# Designing an antibody Fv against a halobacterial output domain

Let us begin with an aspartate, at the start of a short loop between two helical stretches. It belongs to our target, a halobacterial output domain-containing protein from Natrialbaceae, and the helix leading up to it is lined with glutamates and arginines.

Here is the target: MAHANELPLVIAERIAEREDLTSIDLHPPLYESIDTDALESLLESSDGAVSVSFTYQGYTVHVDGTGSVRLSDPPTGEPQTKAEA

And here is our starting antibody: VH: DVQLQESGPSLVKPSQTLSLTCSVTGDSDTSARRSWIRKFPGNRLEYMGYVSYKGNTIYNPSLKSRISITRDTSKNQYYLDLNSVTTEDTATYYCANVLDGYWGQGTLVTVSA VL: DIVLTQSPATLSVTPGNSVSLSCRASQSVKILLHWYQQKSHESPRLLIKFASSLQSGIPSRFSGSGSGTDFTLSINSVETEDFGMYFCQQSVGLLLTFGGGTKLEIK

Backbone model:
Amino acid sequence: MAHANELPLVIAERIAEREDLTSIDLHPPLYESIDTDALESLLESSDGAVSVSFTYQGYTVHVDGTGSVRLSDPPTGEPQTKAEA
Amino acid sequence: DVQLQESGPSLVKPSQTLSLTCSVTGDSDTSARRSWIRKFPGNRLEYMGYVSYKGNTIYNPSLKSRISITRDTSKNQYYLDLNSVTTEDTATYYCANVLDGYWGQGTLVTVSA
Amino acid sequence: DIVLTQSPATLSVTPGNSVSLSCRASQSVKILLHWYQQKSHESPRLLIKFASSLQSGIPSRFSGSGSGTDFTLSINSVETEDFGMYFCQQSVGLLLTFGGGTKLEIK
């Protein structure tokens, strides 16, 4: 399981895997979207009782009380075009 | 909970195609890159390449056009084909999720006449 | 292509002594440098991620340090179960690379 202070790196790795990018190519970095220090503090202080969900890079990021990171695919259909009509 | 297991022949003749299957069990998350790595005699590891969640592939240039990695998400399997093998392709082959540290047990493939 | 150079190639140590293994990258990998152990007839075992983050279940005598191009894996008070191969691995590029390895053996 990921340690709380490594969570931003784990989250970037998961998204980079899905996007066929390197983790250093993700922009903007996570700390511009969410207070990563607060996230780590919340999870560490809650002794497993809290899980957190937020949006980053178009994914819903789920972090459970053990620090496990899971992504939900965005609810994306392709942009509407006249192709289906 | 994630488990990976290689299967395929242990002996392949030179000039033939080496074909291996990796079966993934446990967690149903299929978003991880599906990698193949091999270890040569002498303990050198070579990352061979991967097929991604989106189906894109990246291959080690040292393998040129000899390599193909494909996946079947409905079977939770992915595959390695290495064409035109020589004795220098003798190695232990692993399927792995390298970033998370999940590796199969490895399968030794010997290329010999 | 990011080349990882490990030194020494072989390190002989008496159990109880401490050792340091070096990994040098041909260009900066920031802290995206990871360490694996592989014992004979076993699969690689992830020890450390992100240069210094000890993985769950790994004994605390293992530690990692460094950033950029120079990295060290340290084993404090080597135990007999620690003998085997050690590899560094980078995840900066899409094509992952491993170092050539350091063999840790009994002196």

Every structure you will meet, and every gain, loss or tie, is a computed estimate rather than a measurement. Antibody residues are labelled heavy or light and numbered sequentially along each chain. Unlabelled residues, like our aspartate, D20, are the target's. Each trial starts from the best design so far, the parent sequence.

Trial 1. We start with light S53->I and light S91->T. The first serine hydrogen-bonds to E6, and the second grazes E13. The predicted interface after these mutations is plausibly as stable as before, so the parent sequence stays. The isoleucine rests against E6 without the hydrogen bond, while the threonine brushes T22. A new backbone bond from light V92 to T22 may offset the loss.

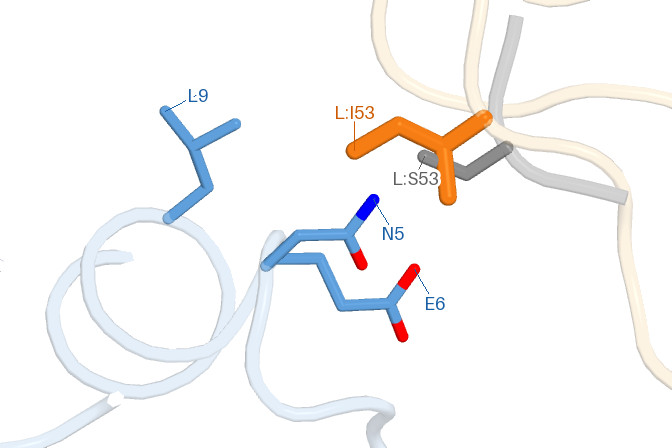
Light S53->I beside N5, E6 and L9, with the old side chain gray, the new one orange and target residues blue. Dashes in these pictures mark polar contacts in a single prediction; some don't hold up in repeat predictions, and the text doesn't count them.

Trial 2. Next come heavy S31->G, at a serine hydrogen-bonded to R18, and light I31->V, at an isoleucine lying against L9. Introduced into this binder, the pair is a predicted improvement for binding, and we carry both forward. Valine keeps the L9 contact, while glycine only skims E17 and R18. Smaller residues may let the loops settle better, but the contacts do not explain the gain.

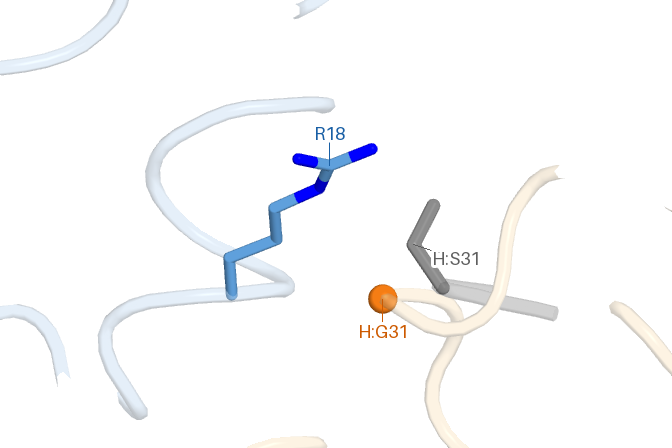
Heavy S31->G beside target R18.

Trial 3. Heavy A32->V enlarges a CDR-H1 residue that just reaches E17. Engineered into the parent sequence, the mutation is predicted to preserve binding, and it is not kept. Valine touches E17 just as faintly, which probably explains the tie.

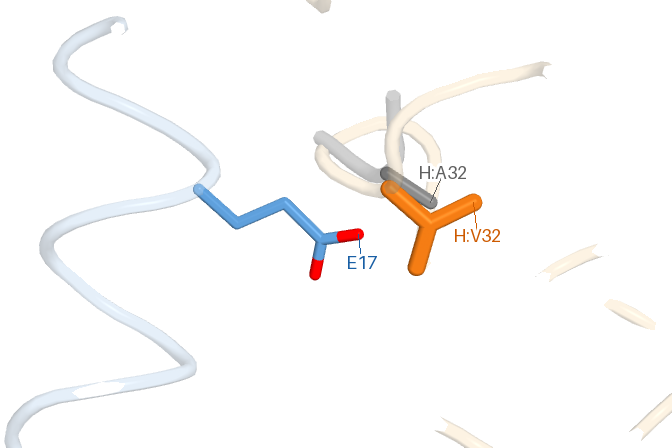
Heavy A32->V beside target E17.

Trial 4. In CDR-L3, light L94->K replaces a leucine resting on L21 and T22. The computed verdict: a gain, and the lysine joins the parent sequence. It still touches L21, but now forms a salt bridge with D20 and hydrogen-bonds to that residue's backbone. Heavy R33 and heavy Y50 also engage D20, although heavy S52 loses its bond there and heavy R33 its bond to A16. Surrounding the aspartate with positive charge is the likely benefit.

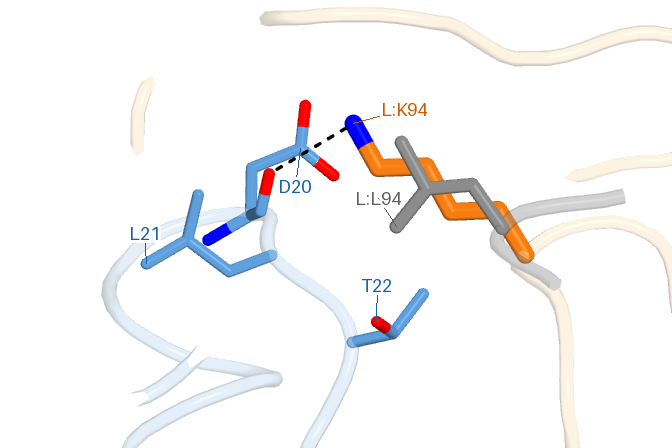
Light L94->K beside target D20, L21 and T22.

Trial 5. Now take heavy R33->Y with light K49->N. The arginine contacts E17, D20 and the L21 backbone, and the framework lysine pairs with E13. The modelled interface afterwards is plausibly far less stable, and we drop both. Tyrosine merely leans on E17, and asparagine grazes E6. Losing salt bridges on an acidic surface probably does the damage, though we cannot divide the blame.

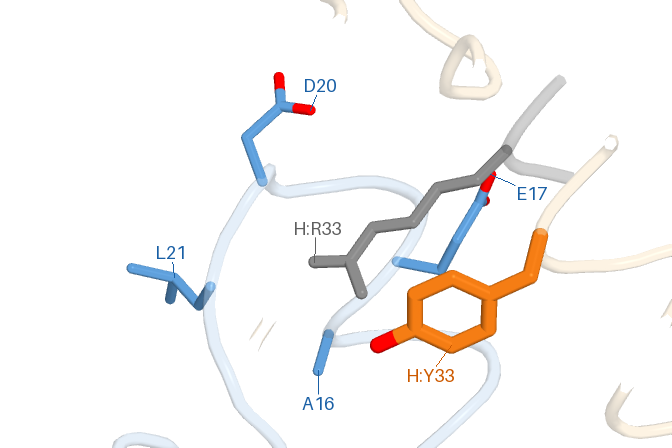
Heavy R33->Y beside target A16, E17, D20 and L21.

Trial 6. Heavy Y50->A and light S91->D replace side chains that now hydrogen-bond to D20 and E13, respectively. Introduced together, they are a large predicted setback for binding, and neither stays. Alanine falls short of the target, and the bridge from heavy R33 to D20 disappears too. The new aspartate faces E13, so repulsion may add to the cost.

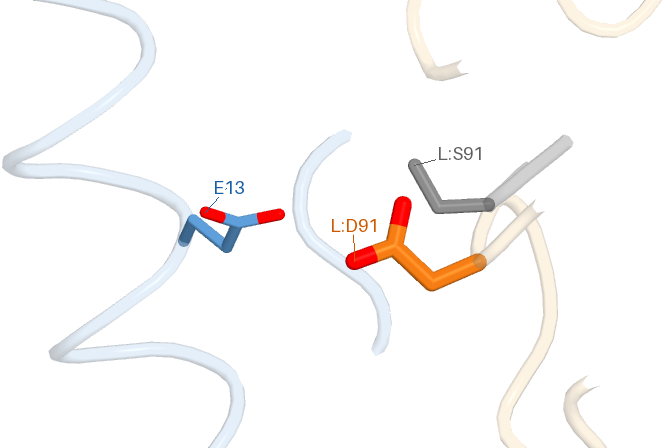
Light S91->D beside target E13.

Trial 7. Heavy A32->D and light K30->L alter residues in slight contact with E17 and I24, respectively. Built into the parent sequence, they are expected to leave binding about the same, so we move on without them. The aspartate bridges to R14 but sits near E17, and attraction and repulsion may cancel. The leucine hardly reaches I24.

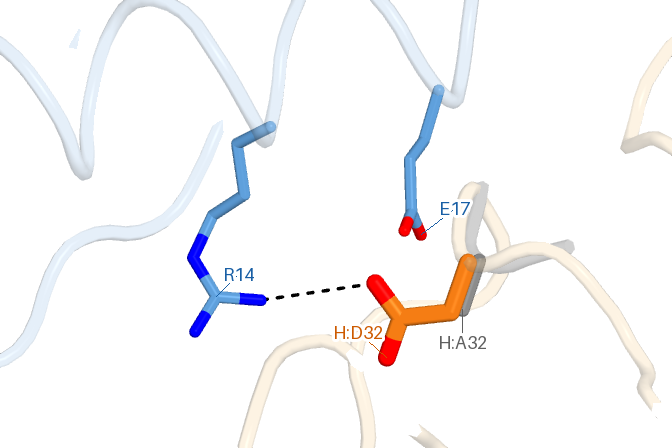
Heavy A32->D beside target R14 and E17.

Trial 8. Heavy G55->E puts a charge at a CDR-H2 position with no lasting target contact. The predicted verdict: neutral, and the glycine stays. Glutamate finds no partner either, presumably lying too far away to matter.

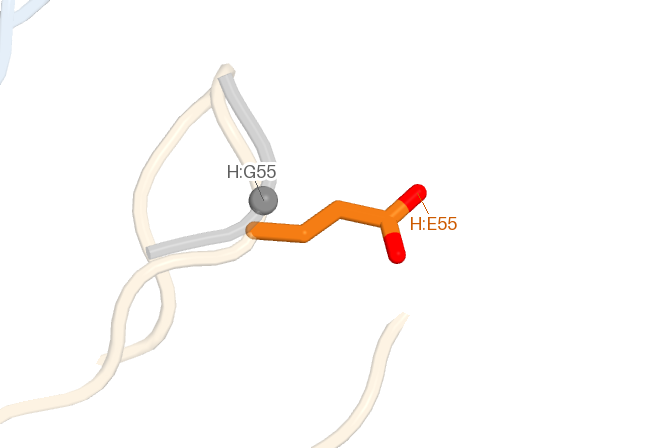
Heavy G55->E, with no target residue near enough to be drawn.

Trial 9. Here heavy R33->Y comes with light S53->K. The arginine holds E17, D20 and L21, while the serine hydrogen-bonds to E6. After these mutations the predicted interface is plausibly much less stable, and both are discarded. No reliable bound arrangement emerges, so we have no new contacts to read. The mutation shared with trial 5 is the natural suspect, though it has not been tried alone.

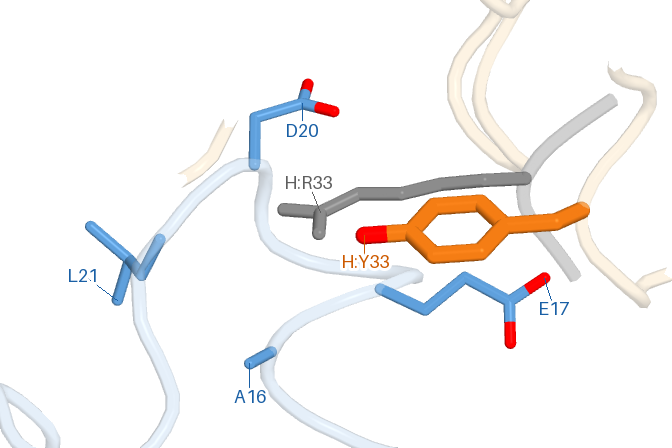
Heavy R33->Y with target A16, E17, D20 and L21.

Trial 10. Consider heavy G31->Q, where glycine skims E17 and R18, and heavy N56->H, where asparagine hydrogen-bonds to D20. In this binder, the pair is a computed setback for binding and is left behind. Histidine keeps the D20 bond and glutamine bonds to R18, yet heavy Y53, heavy K54 and heavy L99 each lose packing against the helix. Together with trial 2, this hints that a side chain at heavy position 31 disturbs its neighbours' fit.

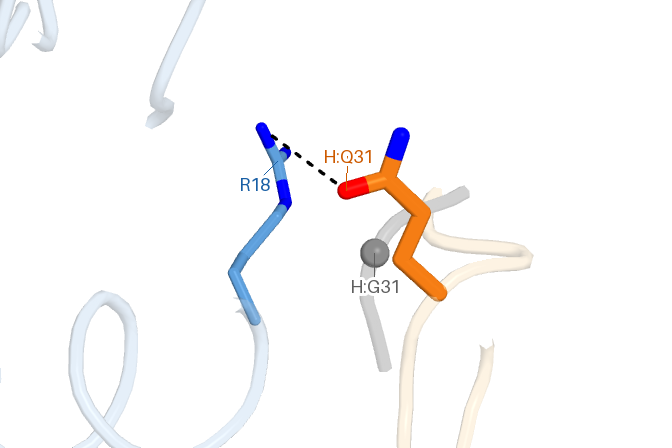
Heavy G31->Q beside target R18.

Trial 11. Light S53->A removes the hydroxyl that bonds to E6. Engineered into the parent sequence, the mutation preserves predicted binding and is not adopted. Alanine still lies against E6, though light F50 loses its packing with E13. As in trial 1, the hydrogen bond seems dispensable.

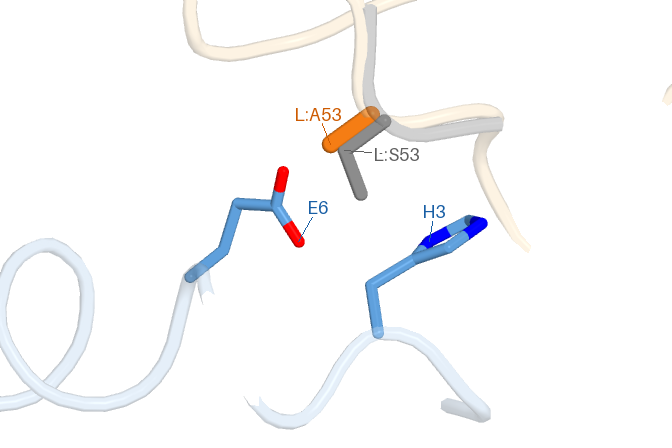
Light S53->A beside target H3 and E6.

Trial 12. Heavy Y50->L and light K49->P replace the tyrosine bonded to D20 and the lysine paired with E13. The computed verdict: a large loss, so the parent sequence stands. Neither newcomer keeps hold of the target, and heavy R33 again loses its bridge to D20, suggesting that the tyrosine helps position it. Proline may also strain the framework.

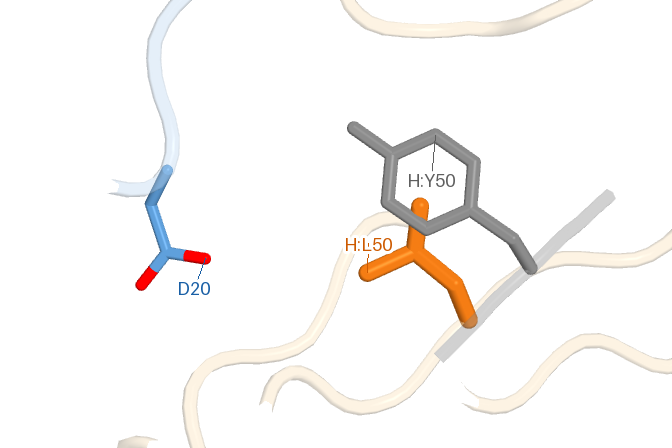
Heavy Y50->L beside target D20.

Trial 13. We turn to heavy S52->R and heavy L99->R. The serine rests against D20, and the leucine lies across E13, R14 and E17. The modelled interface after this pair is plausibly less stable, and neither is kept. Heavy R52 bridges to D20 and heavy R99 to E17, but the latter sits close to R14, and heavy K54 loses its bridge to E19. These costs may outweigh the new attractions.

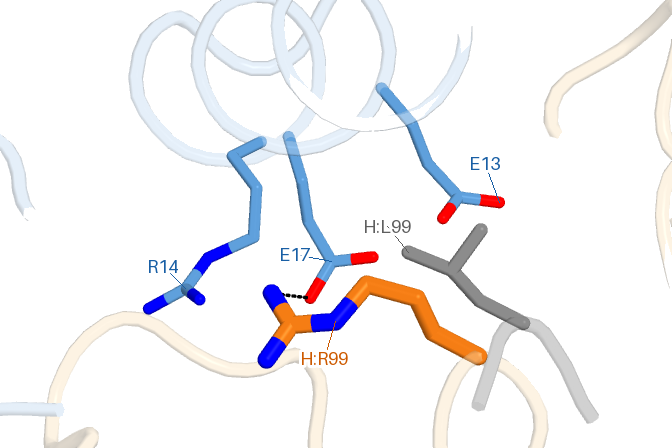
Heavy L99->R beside target E13, R14 and E17.

Trial 14. Heavy A32->V returns, now with heavy V98->T in CDR-H3. The alanine grazes E17, and heavy V98 has no consistent target contact. Introduced into this binder, the pair is an expected improvement for binding, and both enter the parent sequence. Heavy V32 brushes R14 and E17, heavy T98 brushes E17, and a hydrogen bond appears between the backbones of heavy G31 and target R18. Perhaps the loop seats better. Since heavy A32->V was neutral in an earlier background, the threonine or the combination probably matters.

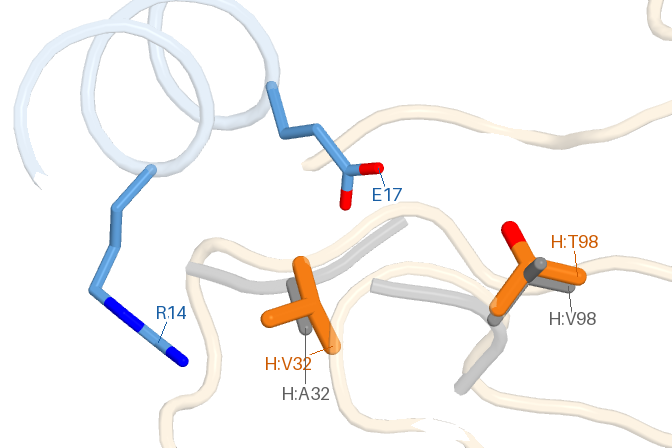
Heavy A32->V and heavy V98->T beside target R14 and E17.

Trial 15. Heavy S52->D and light K30->I change the serine against D20 and the lysine at the edge of I24. Placed in the parent sequence, they roughly preserve computed binding and are not retained. Isoleucine remains peripheral, while aspartate puts like charge near D20, and the new backbone bond to R18 is lost. The contacts do not explain why this is tolerated.

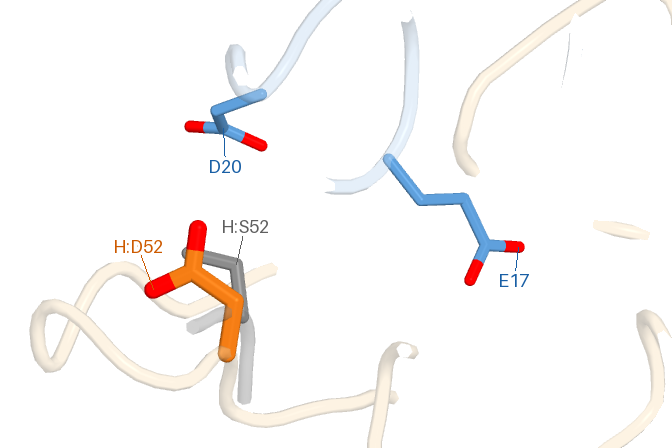
Heavy S52->D beside target E17 and D20.

Trial 16. Heavy Y53->F takes the hydroxyl from a tyrosine that lies against R18 and hydrogen-bonds to it. The predicted verdict: neutral, and tyrosine stays. Phenylalanine keeps the packing without the bond, so the ring appears sufficient.

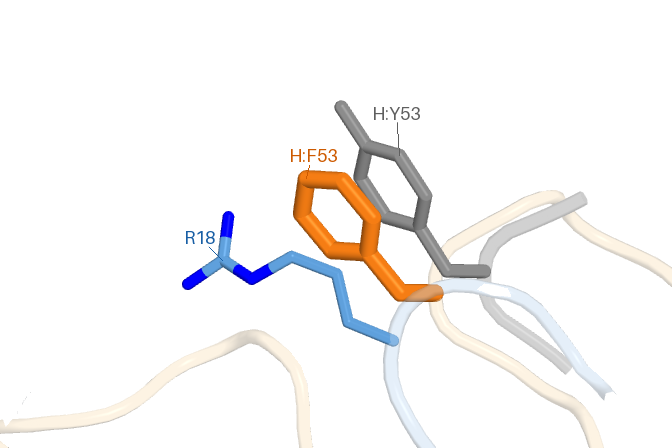
Heavy Y53->F beside target R18.

Our best design is therefore the one from trial 14, carrying heavy S31->G, heavy A32->V, heavy V98->T, light I31->V and light L94->K. It is predicted to bind far better than the start, with moderate confidence in the modelled interface.

Here is its sequence: VH: DVQLQESGPSLVKPSQTLSLTCSVTGDSDTGVRRSWIRKFPGNRLEYMGYVSYKGNTIYNPSLKSRISITRDTSKNQYYLDLNSVTTEDTATYYCANTLDGYWGQGTLVTVSA VL: DIVLTQSPATLSVTPGNSVSLSCRASQSVKVLLHWYQQKSHESPRLLIKFASSLQSGIPSRFSGSGSGTDFTLSINSVETEDFGMYFCQQSVGKLLTFGGGTKLEIK

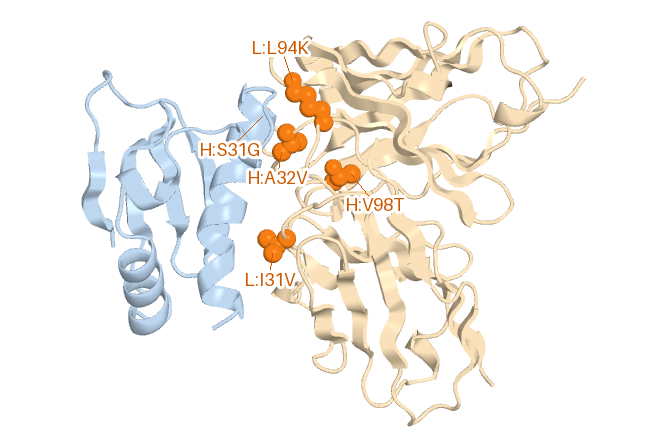
The whole final complex, with the target pale blue, the binder pale orange and side chains that differ from the start as orange spheres.

So what does this target want? The predictions favor positive charges and hydrogen-bond donors around D20, supplied by light K94, heavy R33, heavy Y50 and heavy N56. Along the helix they favor matched charges: light K49 for E13, heavy K54 for E19, heavy D29 for R14 and R18, and heavy D100 for R14. Packing comes from aromatic rings at light F50, over E6, L9, V10 and E13, and at heavy Y53, against R18, with uncharged heavy L99 spanning the mixed charges between. Glycine seems to suit heavy position 31, alongside heavy V32 and heavy T98, while light positions 30 and 53 and heavy position 55 show some freedom.

The predictions argue against stripping D20 and E13 of their partners, facing E13 with an acid, or adding bulky residues whose new bonds come at their neighbours' expense. Each of those warnings rests on paired mutations, so the share of any single residue remains an inference.